# A nanobody against an Lcl C-terminal domain protein, substitution by substitution

A tyrosine in a surface loop sits in the middle of this binding site, with several nanobody side chains gathered around it. Beside it, a helix presents a tryptophan, a phenylalanine and some charged residues. The target is an Lcl C-terminal domain-containing protein from Nitrospinota, possibly a single domain of it.

Target sequence: MTEQARFVDNGNGTITDNKLQLMWKKTDSFQDTKKWQNWFRGHEYMQIVNLEKFGGFDDWRFPYEDEAFSLLELDKTNKDKYGDDIYLDAVFEPGSAGVTWTEDVKESAALVVQYEDGVKVWPSQYANLNMAVRLCRNLT

Starting nanobody: QLQLVESGGGLVQAGGSLRLSCTASGSIYGTGWFRQGPGKEREFVAYISSSGSFIYYADSVKGRFTISRDNAKNTLYLQMNSLKSEDTAVYYCAATAGITTPEPVWGKGTRVTVSS

Co-folded model of the target and the binder:
């Protein structure tokens, strides 16, 4: 049986994820805006991406915990904004924040997945330093 | 030290309206409303950016609640319309005192009870 590549670069700034049946943005919110986003401002970024119909779509969203964590691959190497190694497939644009916000919330905190070490943390929704979001959408 | 005081809570019948205020002792930046219902965790309700140019609502209140601010008075508002019993909670405002301050300051809360 021929193995299918997990990620397909669609050539328009979107990445098809054959494992999760999702589409990811190739760049995160820091790469697109040159600014860090707290959880609320990440949703502003999402609304702008949808308003502009990035890739022809208007249903971009935050990932959930399992979706975001699935991007951690210990046999893959990428570089974050600081040039440090992260466990993210090279198909994604180098220079990302190396983390992502998720839609998982608890009190006034939200879950972040870190790709440098695979740690899940629960910072305040107001925290912005080094924070960004990688948007995804369902493949319909 | 930044202090926040909520007011305007009370008893209201379902379908009614109530306006909450939050007065800050100094300048506030990104700010919002949270609530805690009986036996529940505190949850996000509404957020407004320091300039007022960006507003974000929890799905459960979208279309019924309106957040606004008056920066000259250091005051945050929450207009609550079409109230439901599920809106019964203690409402808290939260705000940051500066752009680089990641931890918000919290008010003591104001109680809203929605009766059927």
């Amino acid at each position: 049986m021929t193995e299918q590549a997990r990620f397909v670069d669609n050539g328009n700034g979107t990445i098809t994820d054959n494992k999760l049946q999702l589409m990811w943005k190739k760049t995160d919110s820091f790469q697109d805006t040159k600014k860090w986003q707290n959880w609320f401002r990440g949703h502003e970024y999402m609304q702008i991406v949808n308003l502009e119909k990035f890739g022809g779509f208007d249903d971009w969203r935050f990932p959930y915990e399992d979706e975001a964590f699935s991007l951690l691959e210990l046999d893959k190497t990428n570089k974050d904004k600081y040039g440090d190694d992260i466990y993210l497939d090279a198909v994604f644009e180098p220079g990302s924040a190396g983390v992502t916000w998720t839609e998982d919330v608890k009190e006034s905190a939200a879950l972040v997945v870190q790709y440098e070490d695979g740690v899940k943390v629960w910072p305040s929704q107001y925290a912005n330093l080094n924070m960004a979001v990688r948007l995804c959408r369902n493949l319909t | 030290q930044l202090q926040l005081v909520e007011s305007g809570g009370g008893l209201v019948q379902a379908g009614g309206s109530l306006r909450l205020s939050c007065t800050a002792s100094g300048s506030i930046y990104g700010t919002g409303w949270f609530r805690q219902g009986p036996g529940k965790e505190r949850e996000f309700v509404a957020y407004i950016s320091s300039s007022g140019s960006f507003i974000y609502y929890a799905d459960s209140v979208k279309g019924r609640f309106t957040i606004s601010r008056d920066n000259a008075k250091n005051t945050l508002y929450l207009q609550m319309n079409s109230l439901k019993s599920e809106d019964t909670a203690v409402y808290y405002c939260a705000a940051t005192a500066g752009i680089t301050t990641p931890e918000p300051v919290w008010g003591k809360g104001t109680r809203v009870t929605v009766s059927s």

Numbering runs sequentially along each chain and follows no antibody scheme. Structures and binding changes alike come from a structure prediction model's assessment of each variant, and none is measured.

At the start, binder F34, Y47, T96 and P104 surround that tyrosine, target Y126. Binder F44, Y47 and F54 meet F40 on the target helix, while binder F34 and W106 rest against target S108.

## G32H

Binder G32, which only grazes target Y126, becomes histidine. Predicted binding is weaker than for the starting sequence, which remains the working design. The model cannot place this variant with confidence, so we can only infer that a ring is too bulky here.

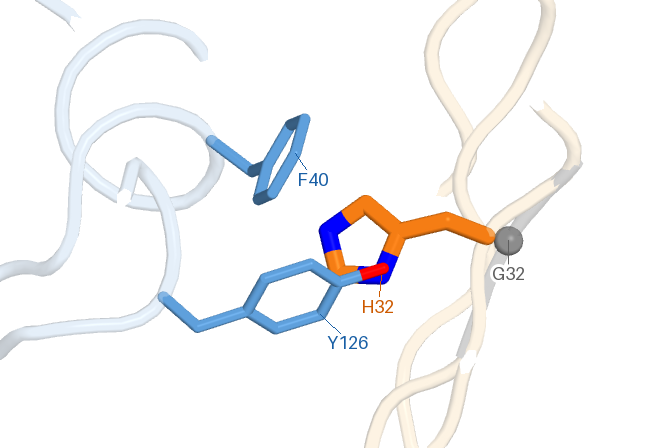
G32H overlaid on the earlier pose, with the old residue in gray, the new one in orange, and target F40 and Y126 in blue. In every panel, a dashed line is a polar contact in that particular model; a bond that most other predictions lack is treated as absent in the text.

## T96L

Leucine replaces binder T96, which lies against target Y126. The modelled interaction gets weaker, and threonine stays. There is no reliable pose to inspect, though the longer side chain may fit poorly among its present neighbours.

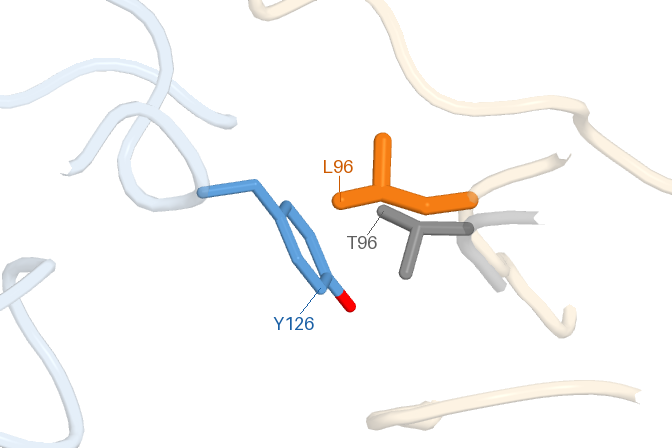
T96L overlaid on the earlier pose, beside target Y126.

## Y56I

Binder Y56 rests on W39 and H43 of the target helix, and here it becomes isoleucine. By the model, this variant is less likely to bind, so it is set aside. Its placement is uncertain, but a branched aliphatic group probably covers those two rings less well than tyrosine does.

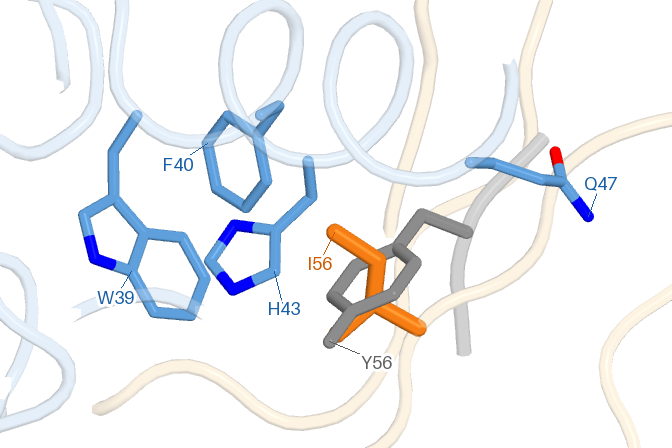
Y56I with target W39, F40, H43 and Q47.

## T31G

This substitution removes the side chain of binder T31, which has only glancing contact with target Y126. Predicted binding is much stronger, and the variant becomes the working design.

G31 itself still hardly meets the tyrosine. Elsewhere, binder I99 gains a backbone hydrogen bond to target N128, binder E41 settles against target E107, and binder P102 loses its packing with target A127. Glycine may give the nearby binder loops the room or flexibility to seat differently.

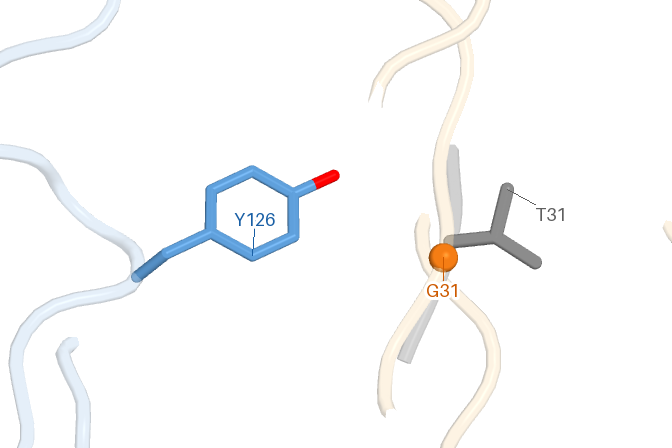
T31G next to target Y126.

## T96L with G31 in place

Binder T96, still against target Y126, is changed to leucine in the new background. The modelled interaction gets much weaker, and the working design keeps T96. Leucine does contact the tyrosine, but the backbone hydrogen bond from binder I99 to target N128 disappears. The extra bulk may shift the binder loop, with nothing in this sequence to compensate.

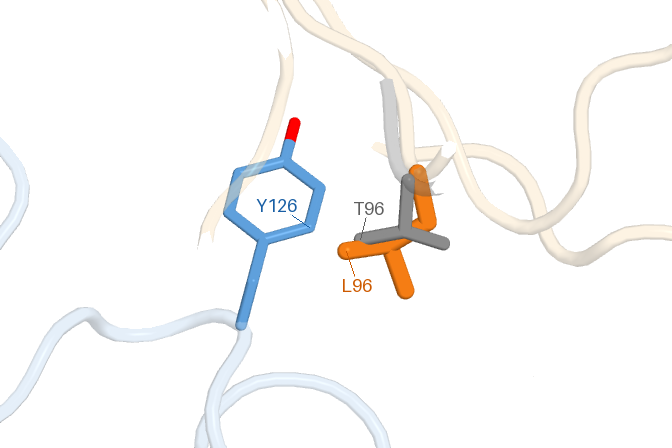
T96L in the G31 background, with target Y126.

## S49N

Asparagine takes the place of binder S49, at the fringe of target R41. Predicted binding is weaker, so serine is retained. N49 makes the same marginal contact, and the contacts offer no explanation for the loss.

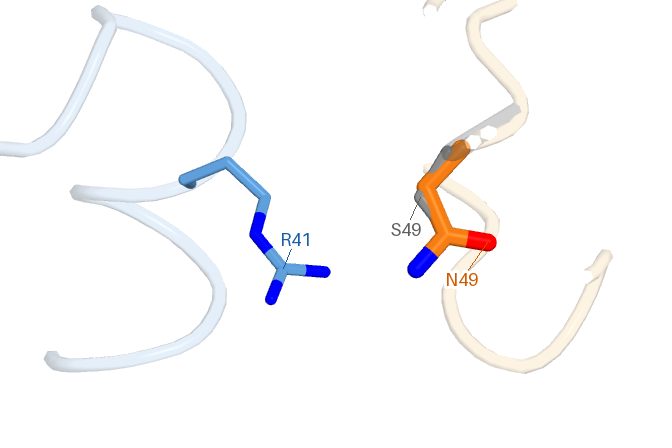
S49N near target R41.

## Y56N

The ring of binder Y56, lying on target W39 and H43, gives way to a small amide. The model finds this variant far less likely to bind, and it is dropped. No dependable pose emerges. With both a hydrophobic and a polar replacement falling short, the broad aromatic surface is probably what matters.

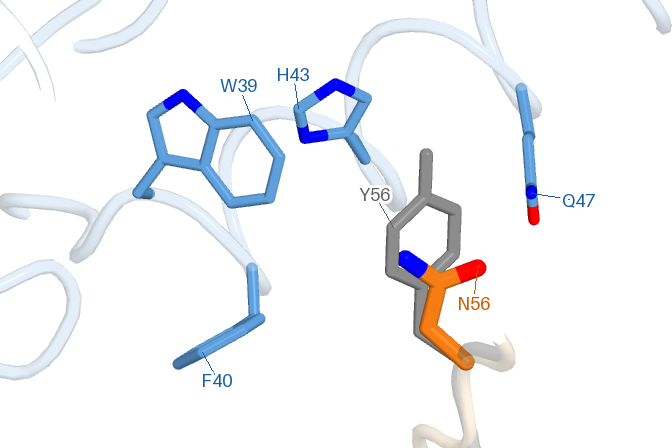
Y56N superimposed on the earlier pose, with target W39, F40, H43 and Q47.

## G32E/T100S/P104T

Three binder residues change together: G32, which now makes a backbone hydrogen bond to target Y126; T100, which leans on target L129; and P104, which lies against Y126. Predicted binding is far weaker, and none of the three is carried forward. The complex is too uncertain to read, and no single substitution can be blamed, although crowding at position 32 would agree with G32H.

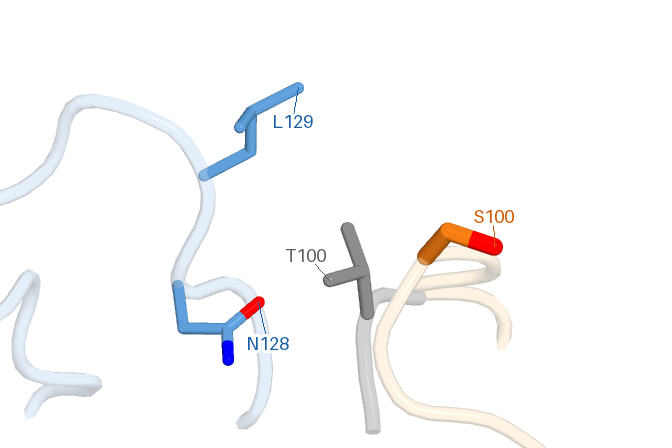
T100S from this variant, overlaid on the earlier pose with target N128 and L129.

## Y47V/F54H/T101V

Binder Y47 contacts target F40 and Y126, binder F54 covers target F40, R41 and E44, and binder T101 skims the target loop from Y126 to N128. With all three replaced, the modelled interaction gets much weaker, leaving the working design as it is. The model settles on no trustworthy arrangement. Shrinking two aromatic residues at the helix is a plausible cause, but their effects cannot be separated from that of T101V.

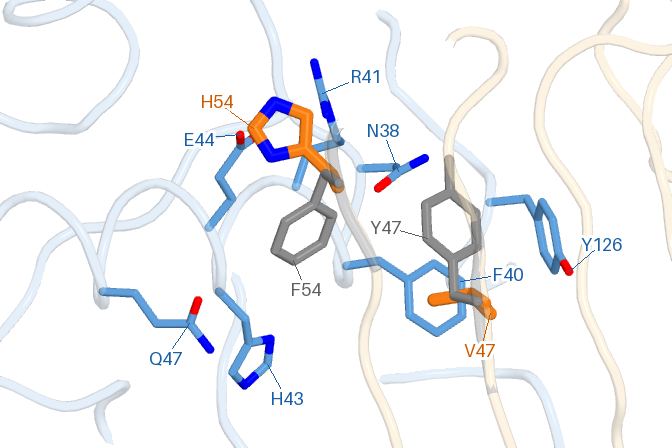
F54H and Y47V on the earlier pose, with target residues including F40, R41, E44 and Y126.

## T100D

Binder T100, in contact with target L129, becomes aspartate. This variant is more likely to bind, by the model, and D100 joins G31 in the working design.

The aspartate stays against L129 and adds a hydrogen bond to target N128, while binder I99 gives up its backbone bond to that residue. A carboxylate is a good acceptor for an asparagine amide, which may make the exchange worthwhile.

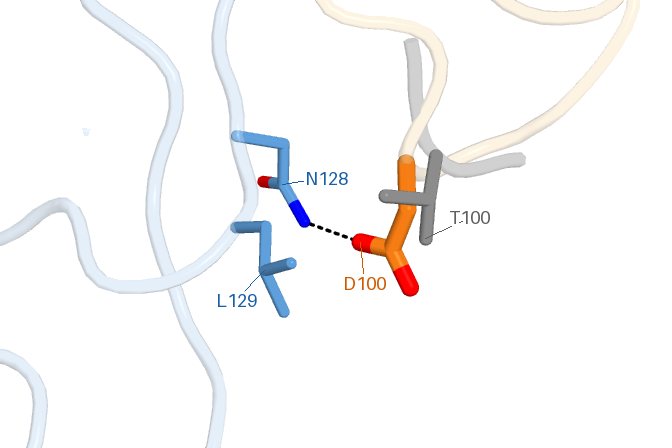
T100D with target N128 and L129.

## G30E/T96L/P102Q

Before these substitutions, binder G30 just reaches target Y126, binder T96 sits against it, and binder P102 brushes target S124 and A127. Predicted binding is stronger, and all three enter the working design.

E30 hydrogen-bonds to target N38 and lies along Y126, which L96 also contacts. Q102 fits against target A127 and L129, with hydrogen bonds to N128 and to the backbone of N128 and L129. Its amide can both donate and accept, which suits an exposed loop. Binder G31 gains a backbone bond to Y126, and binder Y47 reaches target R41. In exchange, binder F54 leaves target F40, and binder A94 and D100 lose their hydrogen bonds to Y126 and N128, respectively.

Since T96L alone is unfavorable in both earlier backgrounds, its companions may accommodate the leucine or simply outweigh its cost. This variant cannot tell us which.

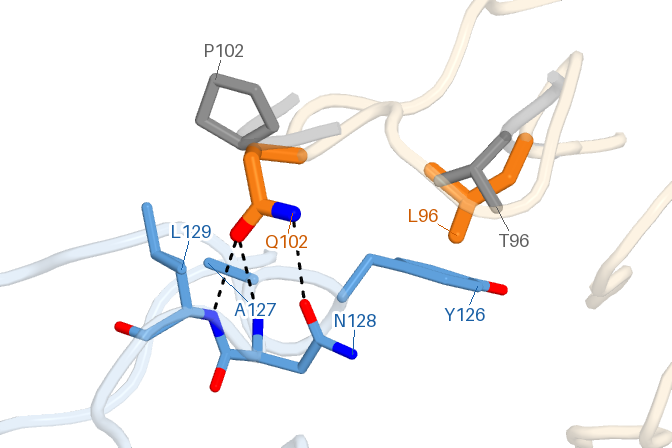
P102Q and T96L along target Y126, A127, N128 and L129.

## E30S

Binder E30, bonded to target N38 and resting on Y126, is shortened to serine. The modelled interaction gets weaker, so glutamate stays. S30 loses N38 and scarcely reaches Y126. The bond from binder G31 to Y126 and the contact of binder Y47 with target R41 also go, although binder F54 regains target F40. Serine seems too short to span both of glutamate's partners.

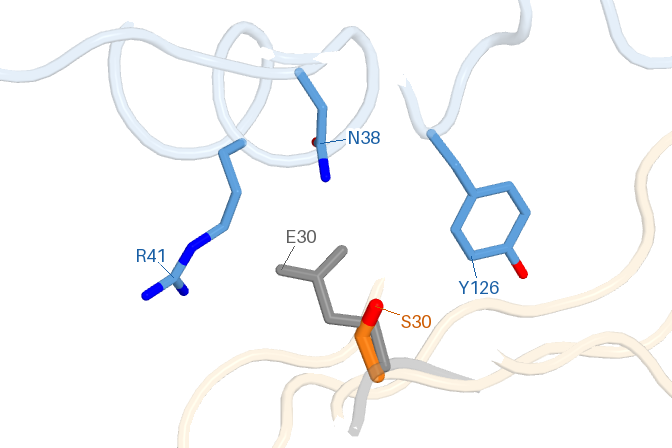
E30S with target N38, R41 and Y126.

## P104S

Serine replaces binder P104, one of the residues surrounding target Y126. By the model, binding becomes much less likely, and proline is kept.

S104 still contacts the tyrosine, but binder G31 loses its bond to it, and binder A94 trades packing against it for a backbone hydrogen bond. Binder Y47 parts from target R41. New salt bridges, from binder E30 to target R41 and binder R42 to target E107, do not make up the difference. Proline's rigid ring probably helps shape the pocket around Y126.

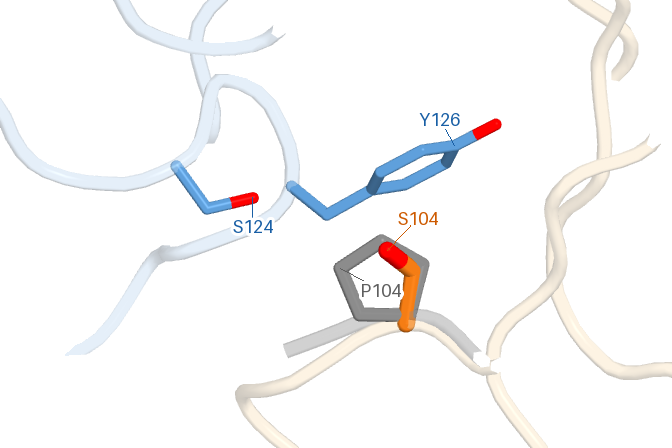
P104S beside target S124 and Y126.

## Q102I/E103V/P104A

This variant alters three consecutive binder residues: Q102, bonded to target N128 and L129; E103, lightly touching target S124; and P104, against target Y126. Predicted binding is much weaker, and the working design is unchanged.

I102 only skims the target loop, V103 has no consistent partner, and A104 remains against Y126. Binder G31 again loses its bond, while binder R42 pairs with target E107 and binder F44 reaches target W39. Losing either the amide or the proline could account for the result.

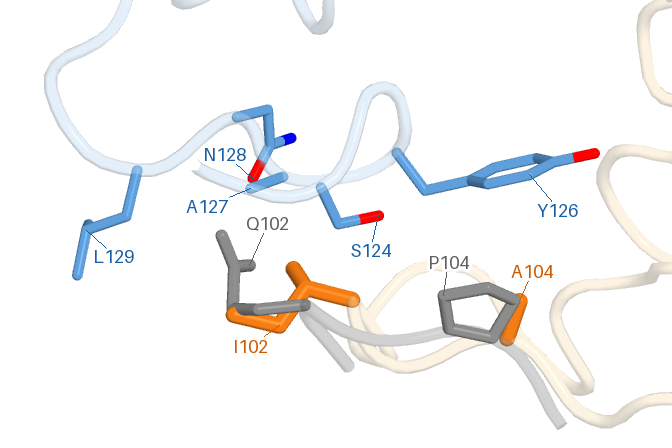
Q102I and P104A with target S124 and Y126 through L129.

## E30Y

Tyrosine is substituted for binder E30, the link between target N38 and Y126. The modelled interaction gets far weaker, and E30 is retained.

Y30 contacts Y126 but makes no bond to N38. Binder Y47 takes up that bond and leaves target R41, and binder F54 returns to target F40. Hydrogen bonds from binder G31 to Y126 and binder Q102 to target N128 are lost. Together with E30S, this suggests that the position needs a slender, flexible side chain with a polar tip and enough reach.

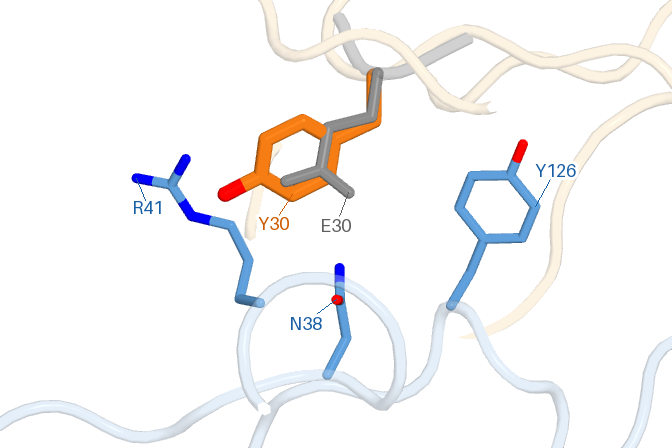
E30Y among target N38, R41 and Y126.

## S53N

Binder S53, which has no lasting contact with the target, becomes asparagine. Predicted binding is essentially unchanged, and the working design keeps serine. N53 finds no steady partner either, as might be expected outside the contact surface.

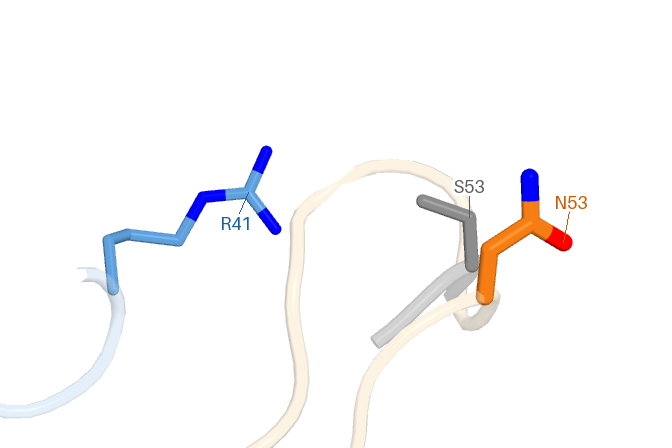
S53N with target R41.

## The final design

The best design of the series carries G30E/T31G/T96L/T100D/P102Q. Its predicted binding is much stronger than that of the start, and its interface is modelled with confidence.

Final sequence: QLQLVESGGGLVQAGGSLRLSCTASGSIYEGGWFRQGPGKEREFVAYISSSGSFIYYADSVKGRFTISRDNAKNTLYLQMNSLKSEDTAVYYCAALAGIDTQEPVWGKGTRVTVSS

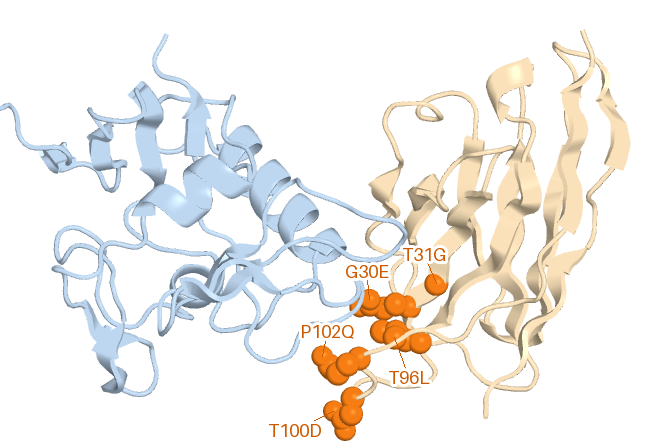
The final complex, with the target in pale blue, the binder in pale orange and the side chains that differ from the start as orange spheres.

## What this target wants from a binder

The predictions favor a close enclosure of target Y126. Binder G31 and G32 supply backbone hydrogen bonds, while E30, F34, Y47, A94, L96 and P104 pack around the ring. Glycine is preferred at 31 and 32, proline at 104, and glutamate at 30, where it also reaches target N38. Leucine at 96 appears in a favored design only alongside E30 and Q102.

Along the target helix, the model prefers aromatic side chains: binder Y56 on W39 and H43, F44 and Y47 on F40, and F54 by E44. Of these, only Y56 is tested alone. The target loop from A127 to L129 suits polar residues that also pack, such as binder D100 and Q102, and binder F34 and W106 cover target S108.

The predictions argue against adding bulk at binder positions 31 and 32, removing the ring at 56 or 104, and putting serine or tyrosine at 30. They also give no reason to trade the fit around target Y126 for extra salt bridges.